Client: The target is a SecB-like chaperone from Corynebacterium: MAINCAPQDELRVQAGRIAGNANLRDIRLTQSDVRLHFVPNPTASLSVELDISPEAEIAPAIGDSAGLLLVSCGFSVTISSDAEDVTDSVATLQSEFTAAFTHTLFDEASDEELEAFANTTGLFALYPYAREYISDCTRRLGLPTLVLDLFKP

The starting design is a 67-residue minibinder: MLDIEEDIEFVYDFAYELFGIDDDVEIEYEIEGDEQYYIIYDKDGNYQMTLIYNKKTKSWRIRRKLN

Co-folded model of the target and the binder:
């Protein structure tokens, strides 16, 4: 039985319309909260859950200031132990990175087009920064470094 | 409407661009409610990670082992 996945195809088509004229101007870390809740047993197996939450908004042109498309993406990492009697997370890393783009068509973009842009072009621009940050944070917490590119030769 | 093969191809591109997972992995696909699960194994059959797309929130979750 075929499974319909129309939202993903529609996202790619919608993002393509506005991505061609977007110019990336700035990337920065806009929020961070990093916590080690307890030191895990050295023999425990650890697992990671990463939530990725991109959002877009328009800061429209005002006077001489050009309009901006802002993509903010939350990267929420939860590290857990597989030990049977442990229910609390070992660590949580919450970060937000924000990208700013200039674009001549932003005022005409629909909410659906902005959402598609955030989940594709915006996310792909932000991810390398989040990857480096998360890797650095897990190392500083004394945990196995989370290397998100384990399969590249 | 996309079929499952096009959705899986997008997942390969997404996983490669974000996590460096190349084309010789195996992906199992499952649906649970609003969530689509992509369970990824390497060429030797070892579990590597799970990618989860939520159709309502239009967001991704990734699960994997650290050690």
């Amino acid at each position: 039985m075929a499974i319909n996945c129309a939202p993903q195809d529609e996202l790619r088509v919608q993002a393509g319309r506005i991505a061609g004229n977007a110019n990336l101007r700035d990337i920065r870390l806009t929020q961070s909260d990093v916590r080690l809740h307890f030191v895990p047993n050295p023999t425990a197996s650890l697992s990671v859950e990463l939530d990725i939450s991109p959002e877009a908004e328009i800061a429209p042109a005002i006077g001489d200031s050009a309009g901006l498309l802002l993509v903010s993406c939350g990267f929420s990492v939860t590290i857990s132990s597989d030990a049977e009697d442990v229910t609390d997370s070992v660590a949580t890393l919450q970060s937000e990175f924000t990208a700013a783009f200039t674009h001549t068509l932003f005022d005409e973009a629909s909410d659906e087009e902005l959402e598609a842009f955030a989940n594709t072009t915006g996310l792909f621009a932000l991810y390398p920064y989040a990857r480096e940050y998360i890797s650095d944070c897990t190392r500083r917490l004394g945990l196995p470094t989370l290397v998100l590119d384990l399969f590249k030769p | 409407m996309l079929d499952i093969e096009e959705d899986i191809e997008f997942v390969y591109d997404f996983a490669y661009e974000l996590f460096g997972i190349d084309d010789d992995v195996e992906i199992e696909y499952e649906i649970e409610g609003d969530e689509q699960y992509y369970i990824i194994y390497d060429k030797d059959g070892n579990y590597q990670m799970t990618l989860i797309y939520n159709k309502k929130t239009k967001s991704w979750r990734i699960r994997r082992k650290l050690n």

Where does it sit?

Consultant: The binder's fourth strand pairs backbone to backbone with the target strand from L46 to I52. Its first helix lies against target helices bearing Q8, R12, L123, F124 and Y127, and the following loop reaches target F151 and K152. All structures and effects here are computed, and none has been confirmed by experiment. Edits always name binder residues, and each design is compared with the working design, the best so far.

Client: What does D7N+F14T+R63E do?

Consultant: In the binder's helix, D7 touches target C5 and F14 lies against target L123 and F124. Binder R63, on the pairing strand, forms a salt bridge with target E49. The design is predicted to bind more weakly, and it has no reliable placement on the target. Shrinking an aromatic side chain and putting an acid opposite E49 could both hurt, but their effects cannot be separated.

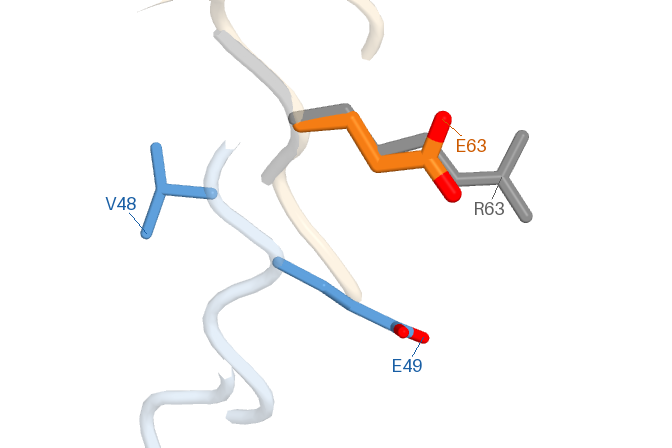
R63E beside target V48 and E49, with the old side chain gray, the new one orange and target residues blue. In every panel, a dashed line is a polar contact in that particular model; the text follows the consensus of the predictions, so the two can differ.

Client: How about M1F+D3E?

Consultant: In the binder's opening loop, M1 rests on target N4 and A6, while D3 has no lasting contact. Predicted binding is essentially unchanged. Neither new residue holds on to the target, so this tip probably contributes little.

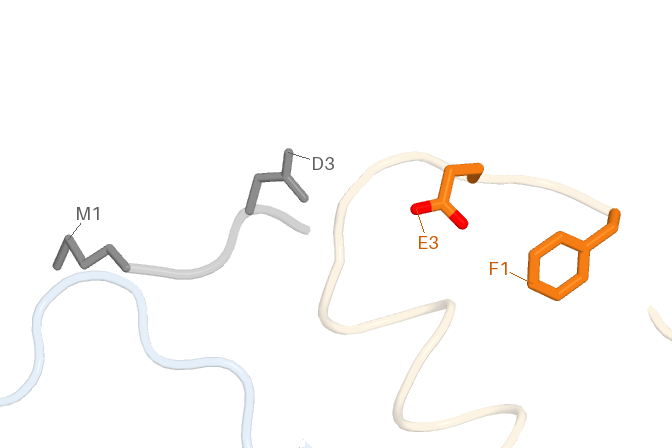
M1F+D3E, with no target residue near enough to draw.

Client: And L2V+D7L?

Consultant: Binder L2 grazes target I3, and binder D7 touches target C5. Predicted binding stays about level. The binder shifts, V2 brushes target A116, and L7 finds no steady partner. The salt bridge from binder K65 to target D82 also goes, without evident net cost. We keep the starting design.

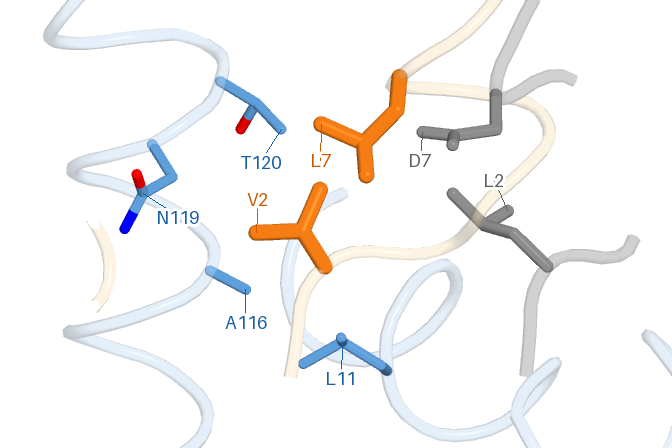
L2V+D7L with target L11, A116, N119 and T120.

Client: What about S59I alone?

Consultant: Binder S59, early in the pairing strand, only skims target I52. The edit is predicted to strengthen binding. I59 packs against target D51, and binder W60 gains a hydrogen bond to target N119. Isoleucine's branched side chain suits a strand and covers more surface than serine, which may steady the pairing. This becomes the working design.

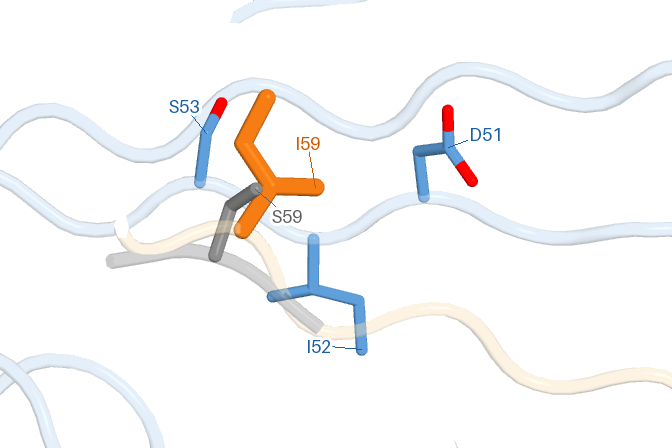
S59I with target D51, I52 and S53.

Client: What happens with D13Y+I62V?

Consultant: Binder D13, in the helix, touches target P7. Binder I62 pairs its backbone with target L50 and packs against L50 and I52. Together the edits are predicted to strengthen binding, and both are carried forward. Y13 reaches target Q8 and F124, while V62 keeps the backbone bond but gives up the packing. An aromatic ring plausibly suits that surface better than an acid, though neither edit is isolated.

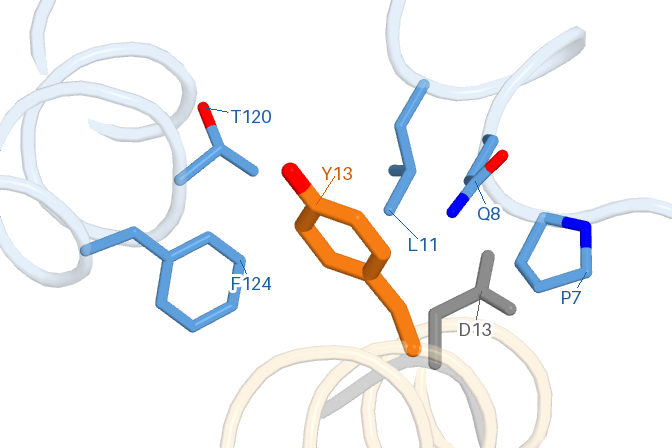
D13Y with target P7, Q8, L11, T120 and F124.

Client: How does R63L fare?

Consultant: Binder R63 both lies against target E49 and forms a salt bridge with it. Leucine there is predicted to weaken binding. It still touches E49, but the charge pair is gone, the binder shifts, and its N67 loses hydrogen bonds to the backbone of target A44 and L46. This position seems to need a positive charge, which also fits the earlier design containing R63E.

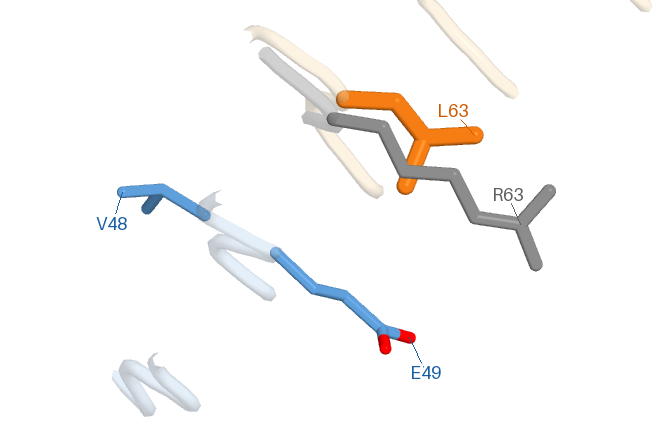
R63L with target V48 and E49.

Client: And Y13K+V62H?

Consultant: Binder Y13 lies on target Q8 and F124, and binder V62 shares a backbone bond with target L50. This design is predicted to bind far more weakly. K13 touches only F124. H62 keeps the bond and packs on L50, but contacts farther along the binder's strand and tail disappear. Losing the tyrosine ring may be responsible, as may setting a bulky, polar histidine against a leucine.

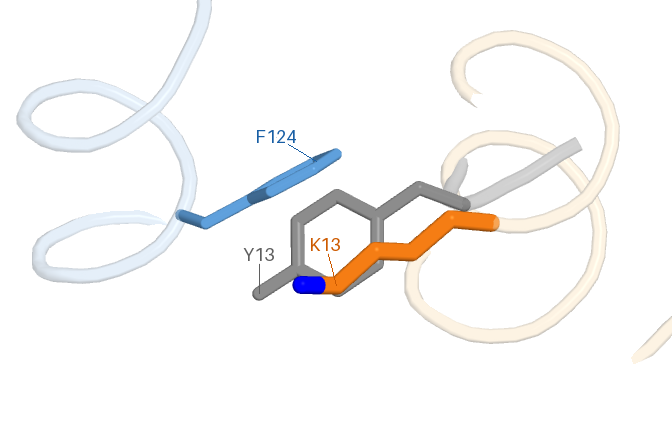
Y13K with target F124.

Client: What of F14L+Y29L+V62I?

Consultant: Binder F14 now lightly touches target I52, L123 and F124. Binder Y29, in the first strand, has no steady partner, and V62 pairs with target L50. The combination is predicted to weaken binding. In a shifted pose, L14 packs on F124, L29 stays out of contact, and I62 regains packing on L50 and I52. Those added contacts don't explain the decline, and no one edit can be blamed.

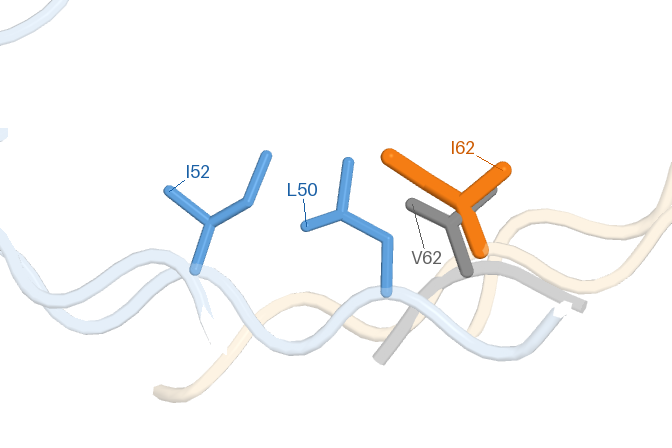
V62I with target L50 and I52.

Client: What does F10Y+V62D do?

Consultant: Binder F10, in the helix, currently rests on target N119, and V62 lies opposite target L50. The design is predicted to bind much more weakly, with no dependable pose. Burying aspartate by target L50 and I52 would be costly, making it the likelier cause, but tyrosine's added hydroxyl may also matter.

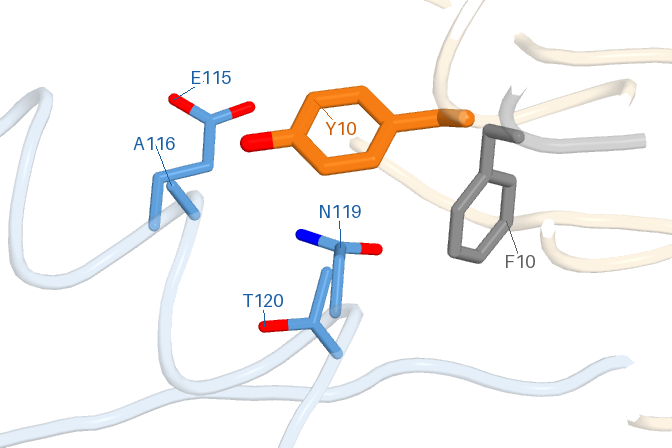
F10Y with target E115, A116, N119 and T120.

Client: How about R61K?

Consultant: Binder R61, on the pairing strand, packs against target E49 and D51 and forms salt bridges with both. Lysine is predicted to weaken binding. It keeps only the bridge to D51, the pose moves, and the binder's tail loses contacts with target A44, L46 and I79. Arginine's broad guanidinium group can probably span two acids in a way that lysine's single amine cannot.

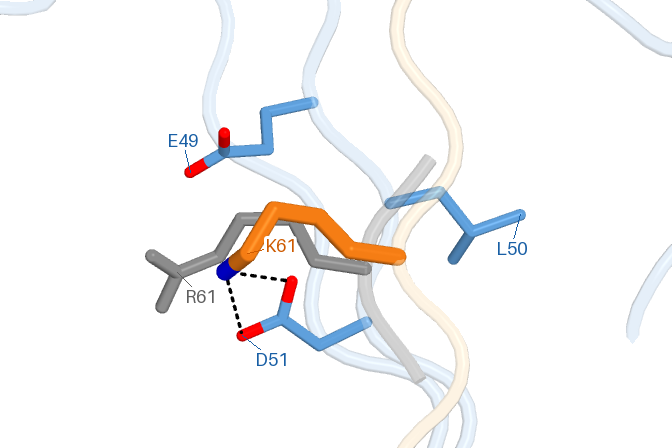
R61K with target E49, L50 and D51.

Client: And L18K+G20M+K58M?

Consultant: Binder L18, late in the helix, sits against target F124 and Y127. Binder G20, in the following loop, has no steady contact, and binder K58 grazes target I52 and E115. These edits are predicted to weaken binding greatly, and no trustworthy pose emerges. A charge on the aromatic patch could be at fault, as could losing a flexible glycine or the lysine near E115.

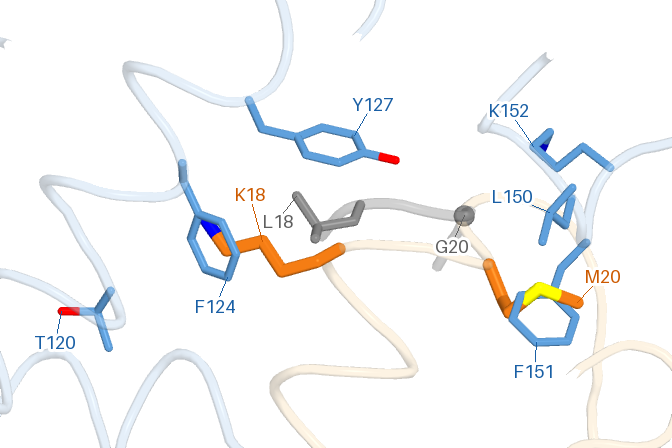
L18K+G20M with target T120, F124, Y127, L150, F151 and K152.

Client: What about L18I+F19L+W60Y?

Consultant: Binder L18 sits against target F124 and Y127, and binder F19 skims target Y127 and the stretch from L148 to F151. Binder W60 pairs its backbone with target I52. This design is predicted to bind far more tightly, so all three edits enter the working design. I18 adds target L123, while L19 skims the same residues as before. Y60 keeps the backbone bond, packs on target I52, P54 and N119, and hydrogen bonds to N119. The binder shifts, bringing its F10 onto target E115 and A116 and its I21 onto target F151. Smaller side chains may let the helix and strand settle together, though the credit belongs to the set.

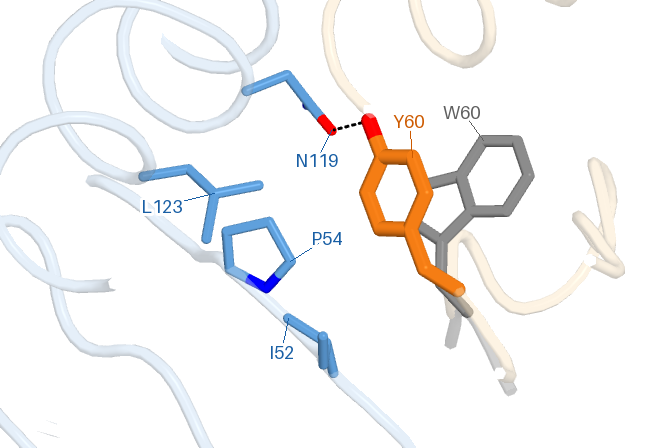
W60Y with target I52, P54, N119 and L123.

Client: How does Y12F+K58N+N67K do?

Consultant: Binder Y12 touches target P7, and binder K58 now forms a salt bridge with target E115. Binder N67 packs on target L46 and hydrogen bonds to the backbone of A44 and L46. The design is predicted to bind more weakly. F12 moves to target I3 and C5. N58 still touches E115 and hydrogen bonds to target N119 and the P54 backbone, while K67 merely brushes target P144. The new bonds perhaps fail to repay the lost salt bridge and tail contacts.

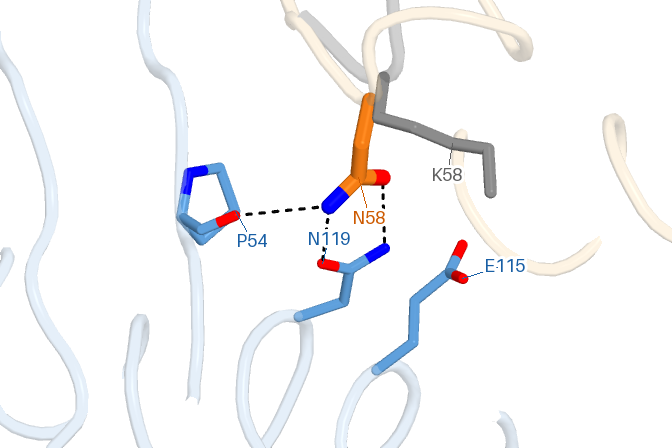
K58N with target P54, E115 and N119.

Client: And K65Y?

Consultant: Binder K65, at the end of the pairing strand, forms a salt bridge with target D82. Tyrosine is predicted to weaken binding sharply. It packs on target S47 instead, and binder F10 loses target A116. The missing charge likely matters, but that bridge vanished in L2V+D7L without a net loss, so the ring itself may also fit poorly.

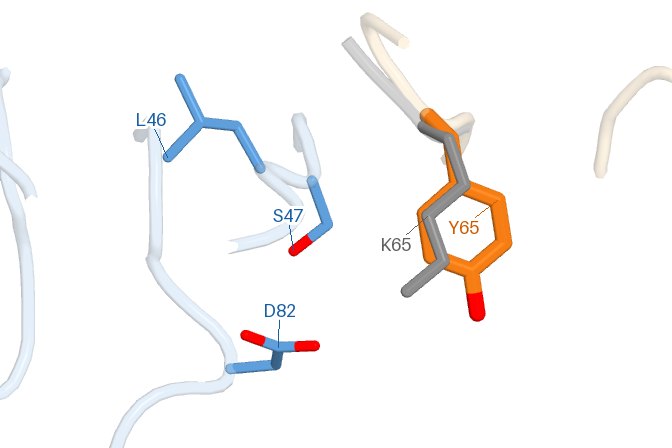
K65Y with target L46, S47 and D82.

Client: What happens with Y13T+V25L+R61Y?

Consultant: Binder Y13 now lies on target L11, N119 and T120. Binder V25, in a loop, touches target F151, and binder R61 bridges target E49 and D51. The design is predicted to bind much more weakly, and its placement is too uncertain to assign contacts. Losing the arginine is a plausible cause given R61K, though the other two edits may contribute.

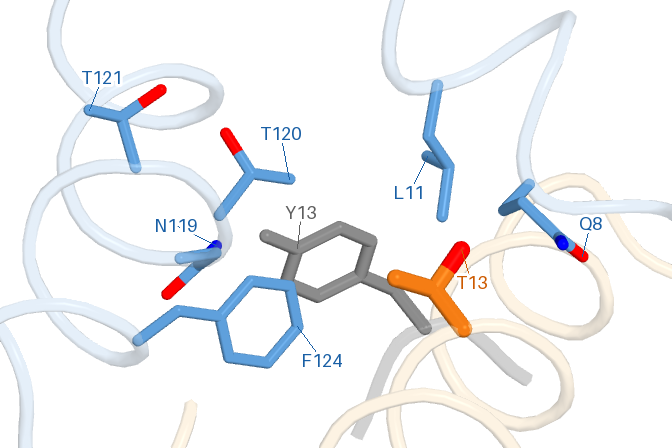
Y13T with target Q8, L11, N119, T120, T121 and F124.

Client: What about Q48R?

Consultant: Binder Q48, in the third strand, has no steady target contact at this point. Arginine is predicted to strengthen binding, and the edit is kept. R48 packs on target F151, while binder L19 and M49 gain contact with target D149. The long side chain probably helps hold this target loop, and its flat, charged end suits an aromatic neighbor.

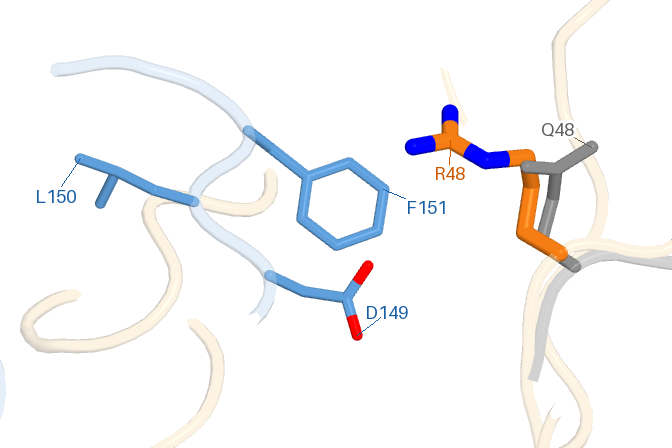
Q48R with target D149, L150 and F151.

Client: Which design is best overall?

Consultant: The one carrying D13Y+L18I+F19L+Q48R+S59I+W60Y+I62V. It has a confidently modelled interface and is predicted to bind far more tightly than the start.

Its sequence is: MLDIEEDIEFVYYFAYEILGIDDDVEIEYEIEGDEQYYIIYDKDGNYRMTLIYNKKTKIYRVRRKLN

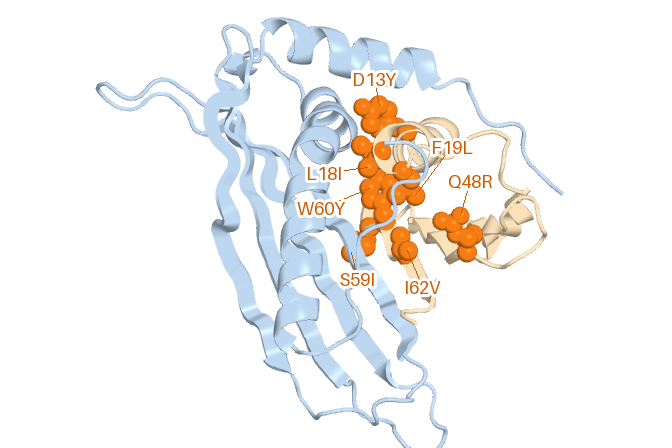
The final complex, with the target pale blue, the binder pale orange and side chains that differ from the start as orange spheres.

Client: So what does this target want from a binder?

Consultant: The predictions favor a strand whose backbone, at binder positions 60, 62, 64 and 66, pairs with target I52, L50, V48 and L46. Along it, they favor isoleucine at 59, arginine at 61 and 63 facing target E49 and D51, and lysine at 65 near target D82. Each of those has support from a single edit. Combined edits suggest tyrosine at 60 for target N119 and a compact hydrophobic residue at 62, with binder K58 and N67 retained.

On the binder's helix, they favor aromatic residues at 10, 13 and 14 and aliphatic ones at 18 and 19, covering the target from L11 and A116 across to L123, F124 and Y127. That evidence also comes from combined edits. Around target F151, they favor arginine at binder 48, alongside binder I21, V25 and M49.

They argue against removing the positive charges along the strand, or even trading arginine for lysine at 61. More tentatively, avoid polar or charged side chains at binder 18 and 62, and smaller ones at 13 and 14.